The starting design is a 117-residue nanobody that sits against its target, a ParB N-terminal domain-containing protein from a Halanaerobiaceae bacterium, mainly through CDR2. Every structure here is a model, and every effect on binding comes from computation rather than experiment.

Target sequence: MLSALSLFRKPRYKSFSEEVNGRKLISRSYKGTRPIDVNKVVGSVGRCQNGQKECIDKHSQRYQNIKKALQNLQVLPAIKVYVLDNEYYIVDGHHRVEASKEVGVEFLDAEIIEFKYH

Starting nanobody: QVQLQESGGGLVQAGGSLRLSCKASGIIFKDYTMTWYRQAPGKERELVALITIGGAANTVDSVKGRFTISRDNVQNTVYLEMNNLKPEDTAVYYCNARRYSTRENYWGQGTQVTVSS

The predicted pose of the binder on its target:
């Protein structure tokens, strides 16, 4: 059996619902569209949580097209994220985030809802 | 009517720094994606850096860590801060404003950057 440490070396997206489970909501704030650092994206809401080691088929034509667009710095639609403790959880845009990390694009525009919990 | 005016170019030694500015008039600046391109003699114009209307700023790999694009929507100006300049950065630098919804695409006249050995 693989050690627990080797399992943690293959990062999965954190689940937003699990991170806030049992906590009391303090605030929910709409922040509009802002650039975010893709390297602070650590989790997901509704997709890729509870899930698959790979929630995105990186061999698909869709993923390859997004990757090529990002390599050429083409403008893509803003992603959607929740923010908890300065970390981002994807609501929509999993392909854009994953492709950005792969090709070294550091910033994406994101529509942001910030959550604070006790 | 639409004008993009670049400034800040010049002659600089390798390792030096320059800050280019591009002031826009005749457009609602905040609605445009701003891009810096450059063209060296005998070469095709190439993308250098882009900043979206939302503020996401990215550069091509060849200048990553050395160049930074930024914008000031109050002053209607986009900047290119260039550090650790190399002779291969020598080119005419062009400012570009693009609004995708209307397919508008405007260019400045360019500013020369020359990096000596």
């Amino acid at each position: 059996m693989l050690s627990a440490l080797s399992l943690f070396r293959k990062p999965r997206y954190k689940s937003f619902s699990e991170e806030v489970n049992g906590r009391k909501l303090i605030s929910r704030s709409y922040k509009g569209t802002r650039p975010i650092d893709v390297n602070k994206v650590v989790g997901s809401v509704g997709r890729c949580q509870n899930g698959q080691k790979e929630c995105i088929d990186k061999h698909s034509q869709r993923y390859q097209n997004i990757k090529k667009a990002l390599q050429n710095l083409q403008v893509l639609p803003a992603i959607k994220v929740y923010v908890l403790d300065n970390e981002y959880y994807i609501v929509d845009g999993h392909h854009r985030v994953e492709a950005s990390k792969e090709v070294g694009v550091e910033f994406l525009d994101a529509e942001i809802i910030e959550f604070k919990y006790h | 009517q639409v004008q993009l005016q670049e400034s800040g170019g010049g002659l600089v030694q390798a390792g030096g720094s320059l800050r280019l500015s591009c002031k826009a008039s005749g457009i609602i600046f905040k609605d445009y994606t701003m891009t810096w391109y450059r063209q060296a003699p005998g070469k095709e114009r190439e993308l250098v850096a882009l900043i979206t209307i939302g503020g996401a700023a990215n550069t091509v790999d060849s200048v990553k860590g050395r160049f930074t694009i930024s914008r000031d929507n109050v002053q209607n100006t986009v900047y290119l801060e260039m550090n650790n300049l190399k002779p291969e950065d020598t080119a005419v630098y062009y400012c570009n404003a693009r609004r995708y919804s209307t397919r508008e695409n405007y260019w400045g006249q360019g500013t020369q950057v020359t990096v000596s050995s």

Numbering runs sequentially along each chain, not by an antibody scheme. In CDR2, T52 hydrogen-bonds to target D109, A56 lies against the strand residues F107 and L108 and bonds to D109 through its backbone, and N58 bonds to the backbone of target E106 and F107. Beside the strand, target L73 and V75 form a hydrophobic patch on a loop. The binder covers L73 with framework L47 and N58, and V75 with L50, T52 and Y100 of CDR3. Framework K64 bonds to the backbone of target G104. Each variant is built on the template, the best design up to that point.

The T52→V mutant should bind the target far less avidly than the template. Threonine touches target V75 and hydrogen-bonds to D109, whereas the valine variant has no reliable docked position. Valine keeps the branched shape but has a methyl in place of the hydroxyl, so it probably crowds the aspartate while offering it no bond.

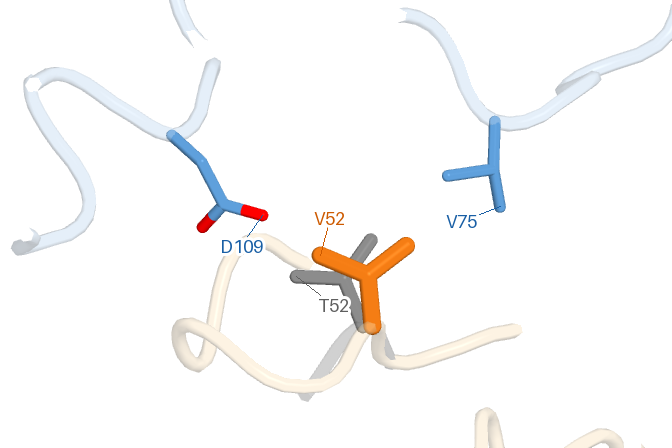
T52→V laid onto the template's pose near target V75 and D109, with the old side chain gray, the new one orange and target residues blue. Here and below, any dashes link polar atoms that lie close in one sampled model; the text goes by what most predictions agree on, which may be fewer bonds.

Judged against the template, T52→G confers improved predicted binding. Glycine gives up the threonine's contacts and only grazes target D109, and K64 loses its bond to target G104. In exchange, the backbones of binder I53 and G54 now bond to D109, and binder T33 in CDR1 settles against target V75. Removing the side chain seems to let the loop close around the carboxylate, a natural partner for backbone NH groups. This variant becomes the template.

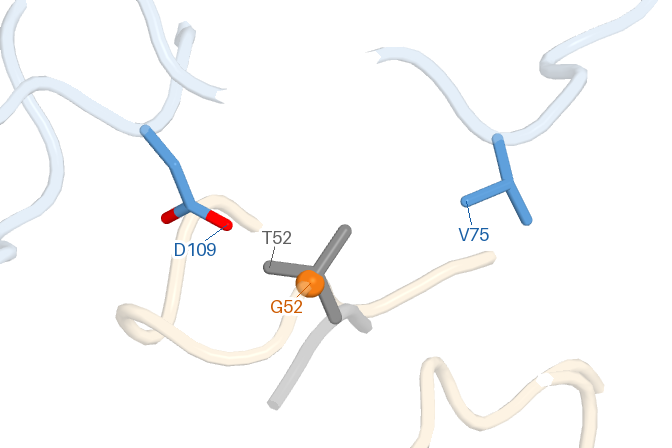
T52→G on the binder, with target V75 and D109.

With G55→S in place, the binder is predicted to underperform the template. Serine keeps the glycine's backbone bond to target D109, and binder L47 gains a contact with target N72, so the contacts do not explain the drop. The turn may favor a backbone shape that glycine adopts more easily.

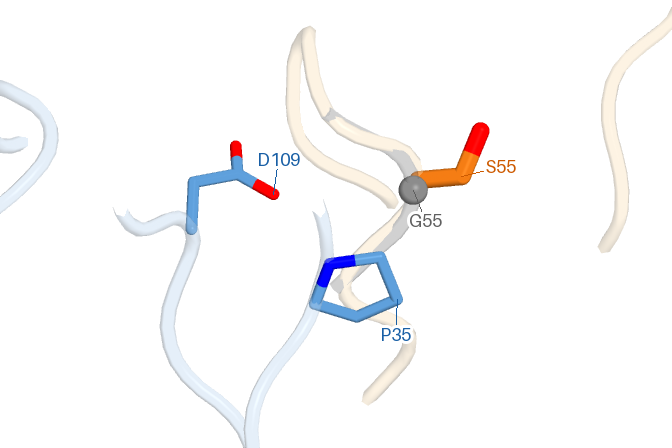
G55→S on the binder, with target P35 and D109.

A56→S likely makes the binder much looser than the template. The alanine nestles among target P35, F107, L108 and D109 and bonds to D109 through its backbone; with serine, the model finds no convincing placement. As the loop now sits, this snug and largely nonpolar spot may be a poor place for a hydroxyl.

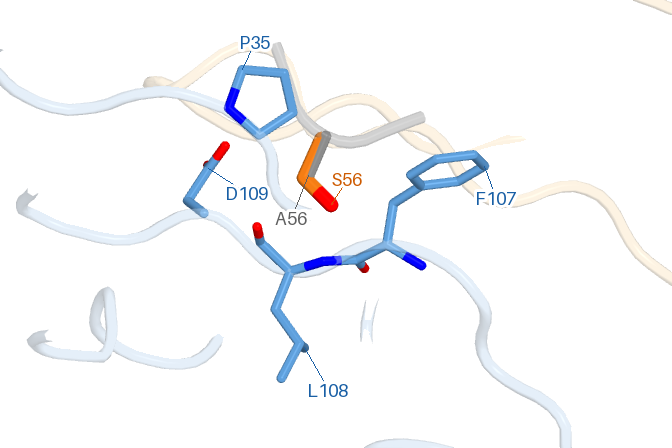
A56→S laid onto the template's pose, with target P35, F107, L108 and D109.

The next variant carries L50→V, and its predicted affinity rises relative to the template. Both leucine and valine rest against target L73, so no new contact accounts for the gain. The shorter, branched side chain may suit the binder's own strand while still covering the hydrophobic patch. The template now carries T52→G and L50→V.

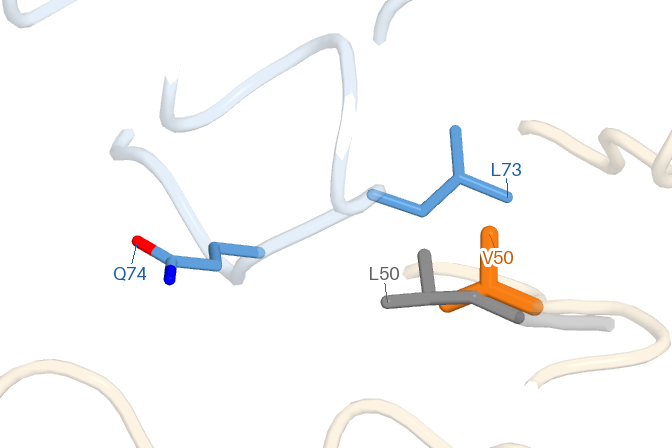
L50→V on the binder, with target L73 and Q74.

The G54→V mutant should bind much less avidly than the template. Glycine bonds to target D109 through its backbone, and with valine the complex is no longer modelled with confidence. A branched side chain may disturb the way this template's loop wraps the aspartate.

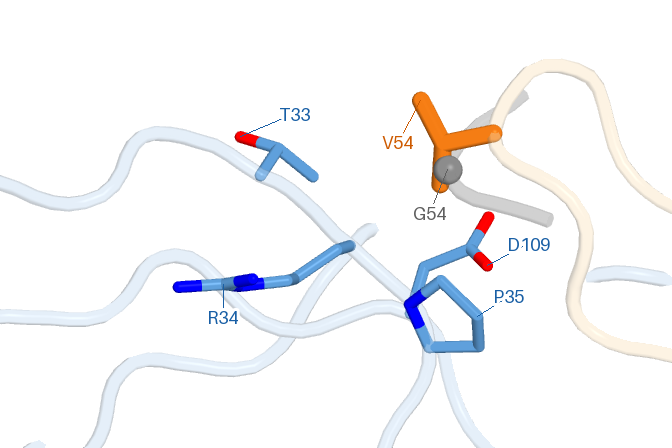
G54→V on the binder, with target T33, R34, P35 and D109.

Together, G55→N, N58→H and Y100→L confer greatly diminished predicted binding. They alter three contact sites: G55 at target D109, N58 at L73 and the E106–F107 backbone, and Y100 along target V75, L76 and P77. No dependable pose remains, and the loss cannot be assigned to any one change.

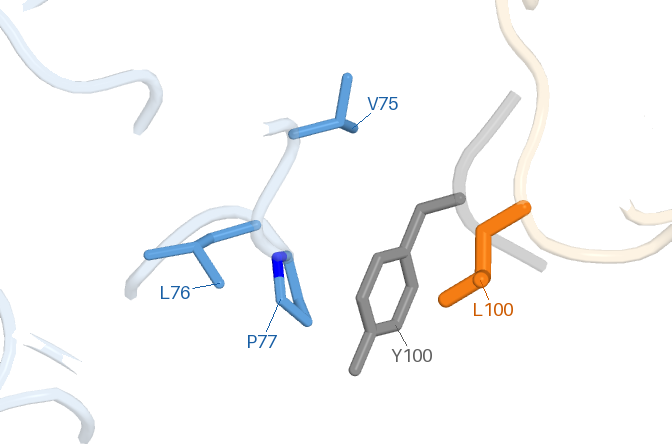
Y100→L laid onto the template's pose, with target V75, L76 and P77.

With Y32→H, V50→L and G55→S in place, the binder is expected to fall far short of the template. Its position on the target becomes uncertain. Two of the changes restore the less favored leucine against target L73 and repeat the serine near D109. That pair still docked in the earlier G55→S variant, which suggests that Y32→H adds harm. Binder Y32 has no steady contact with the target, so any such effect is probably indirect.

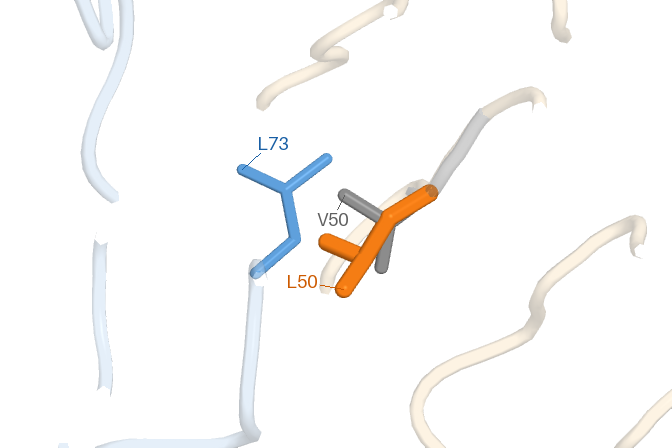
V50→L laid onto the template's pose, with target L73.

A56→S, tried again now that the template carries V50, likely makes a much looser binder. This time the variant docks. Serine keeps the contacts with target F107, L108 and D109 and the backbone bond, and adds a side-chain bond to D109, but it loses touch with P35. The extra hydrogen bond apparently does not pay for the altered fit in this version of the loop.

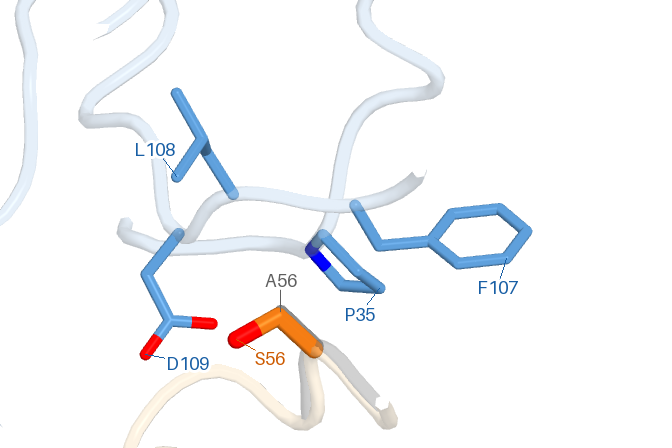
A56→S on the binder, with target P35, F107, L108 and D109.

For G54→S, predicted affinity drops sharply relative to the template. Where glycine made a backbone bond to target D109, serine leaves the binder without a credible pose. A small polar side chain thus fares as badly as valine did, suggesting that this template's loop relies on glycine's conformational freedom here.

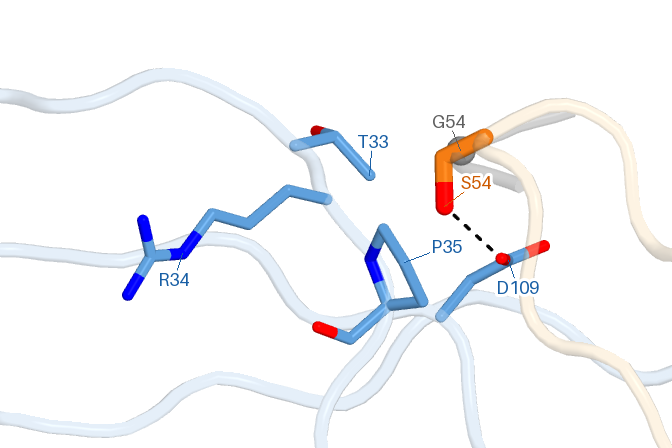
G54→S on the binder, with target T33, R34, P35 and D109.

The G55→L mutant should bind far less avidly than the template. The model cannot place it reliably, so nothing can be said to replace the glycine's backbone bond to target D109. As with serine at this position, a side chain probably strains the turn, and leucine adds considerable bulk as well.

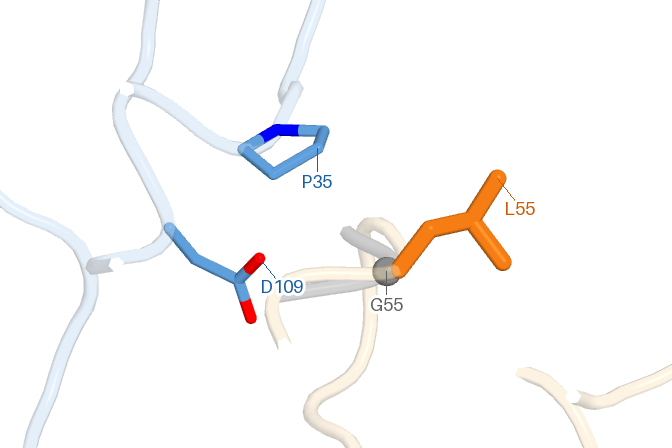
G55→L laid onto the template's pose, with target P35 and D109.

Judged against the template, I53→L, G55→P and Y100→S confer diminished predicted binding. The binder docks in a different way. Positions 53 and 55 both lose their backbone bonds to target D109: L53 just brushes target T33, and P55, which has no NH to donate, makes no lasting contact. S100 leaves the tyrosine's site on target V75, L76 and P77 and bonds to D109 instead. The aspartate finds a new partner, but this seems a poor trade for the CDR2 bonds.

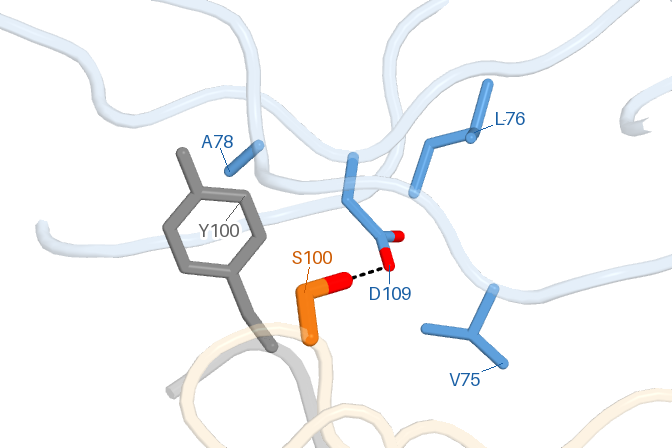
Y100→S, with the template laid onto the variant's pose and target V75, L76, A78 and D109 drawn.

With T33→V, G54→R and N58→R in place, the binder is predicted to underperform the template by a wide margin. Binder T33 had rested on target V75, G54 had bonded to D109, and N58 to the E106–F107 backbone; the variant has no well-defined pose. Arginine might seem a good match for nearby acidic residues, but two long side chains may not fit where the loop lies so close. The individual effects cannot be separated.

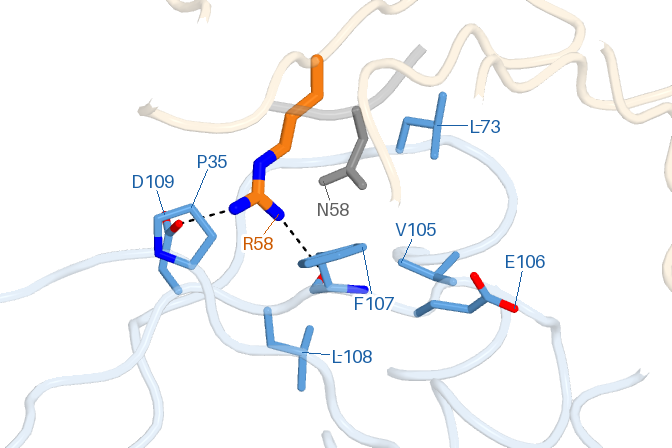
N58→R on the binder, with target P35, L73 and V105 through D109.

G54→D, A56→T and N58→W likely make the binder far looser than the template. No trustworthy complex emerges, and each change is a plausible cause. Aspartate brings a negative charge near target D109, threonine enlarges the residue tucked against P35 and F107, and tryptophan removes the amide that bonded to the target backbone.

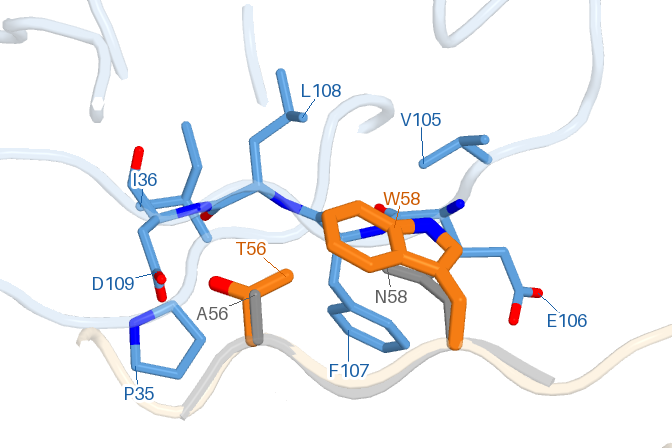
N58→W and A56→T laid onto the template's pose, with target P35, I36 and V105 through D109.

For G55→D, predicted affinity falls far below the template's. The glycine's backbone bond to target D109 gives way to an uncertain docking. Besides the apparent cost of any side chain at this point in the turn, the new carboxylate may repel that of D109.

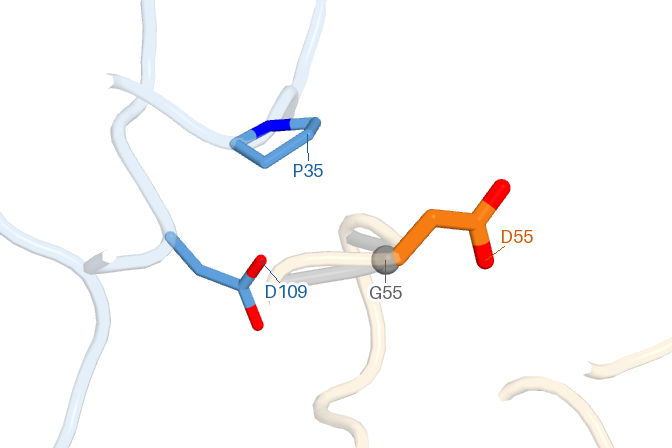
G55→D laid onto the template's pose, with target P35 and D109.

The mutant carrying G54→R, A57→P and Y100→F should bind much less avidly than the template. It also fails to dock convincingly. In the template, G54 bonds to target D109, A57 only skims F107, and Y100 covers V75, L76 and P77. Phenylalanine is a conservative swap, whereas arginine and proline could both reshape CDR2, though none is tested alone.

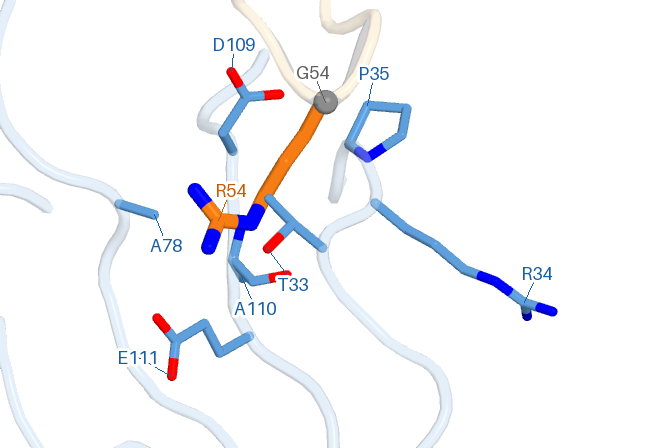
G54→R laid onto the template's pose, with target T33, R34, P35, A78, D109, A110 and E111.

Judged against the template, G52→S, G54→V and A56→S confer greatly improved predicted binding. S52 touches target V75 and hydrogen-bonds to D109, much as the original threonine did. V54 trades the glycine's backbone bond for packing against target T33, R34 and D109. S56 loses the alanine's contact with P35 but stays on F107 and L108, and bonds both to the backbone of L108 and D109 and to the D109 side chain. Binder K64 regains its bond to target G104, while I53 and G55 lose their backbone bonds to D109 and binder T33 leaves V75.

The loop has switched from holding D109 with its backbone to holding it with two hydroxyls. G54→V and A56→S were each strongly unfavorable alone, so the changes appear to depend on one another, although no variant isolates the part played by S52. All three are kept.

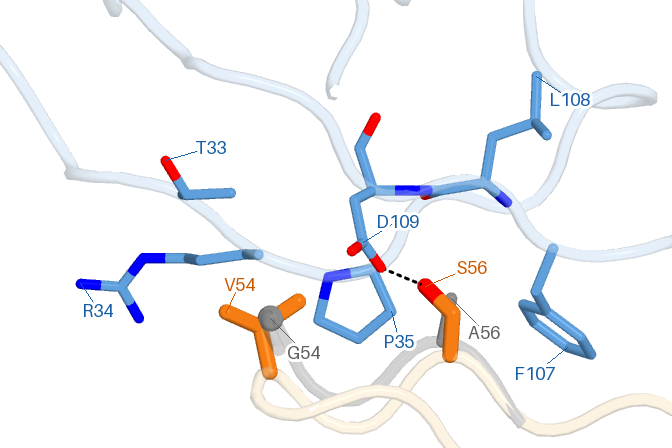
A56→S and G54→V on the binder, with target T33, R34, P35, F107, L108 and D109.

This variant is the best design overall. It differs from the start by L50→V, T52→S, G54→V and A56→S, has a confidently modelled interface, and is predicted to bind far better.

Final nanobody: QVQLQESGGGLVQAGGSLRLSCKASGIIFKDYTMTWYRQAPGKERELVAVISIVGSANTVDSVKGRFTISRDNVQNTVYLEMNNLKPEDTAVYYCNARRYSTRENYWGQGTQVTVSS

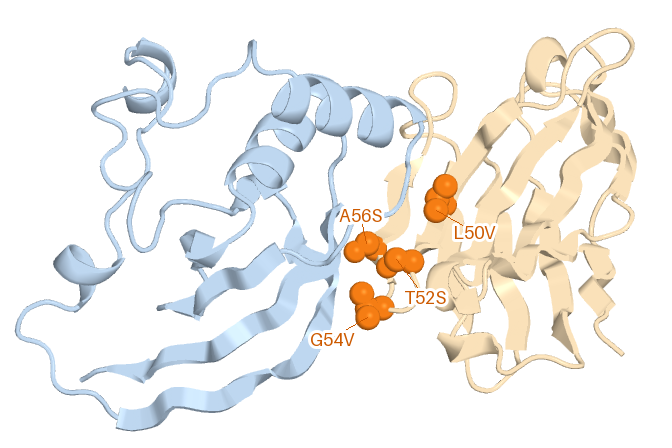
The whole final complex, with the target pale blue, the binder pale orange and the side chains that differ from the start as orange spheres.

The predictions favor a binder whose CDR2 lies close along the target strand at F107–D109 and supplies D109 with hydrogen-bond donors. The best arrangement has serines at binder positions 52 and 56, together with a valine at 54 that rests on target T33 and R34. These are best treated as a set, since with glycine at 52 the loop prefers glycine at 54 and alanine at 56. Binder N58 and K64 add bonds to the target backbone, and L47 and V50 cover target L73, with valine preferred to leucine at 50.

The predictions disfavor valine at binder position 52 and every tested replacement for G55. Variants with charged residues at 54 or large ones at 58 also fare badly, though these appear only alongside other changes. Small side chains around D109 are favored, and a change that looks poor alone can still suit the loop once its neighbors change with it.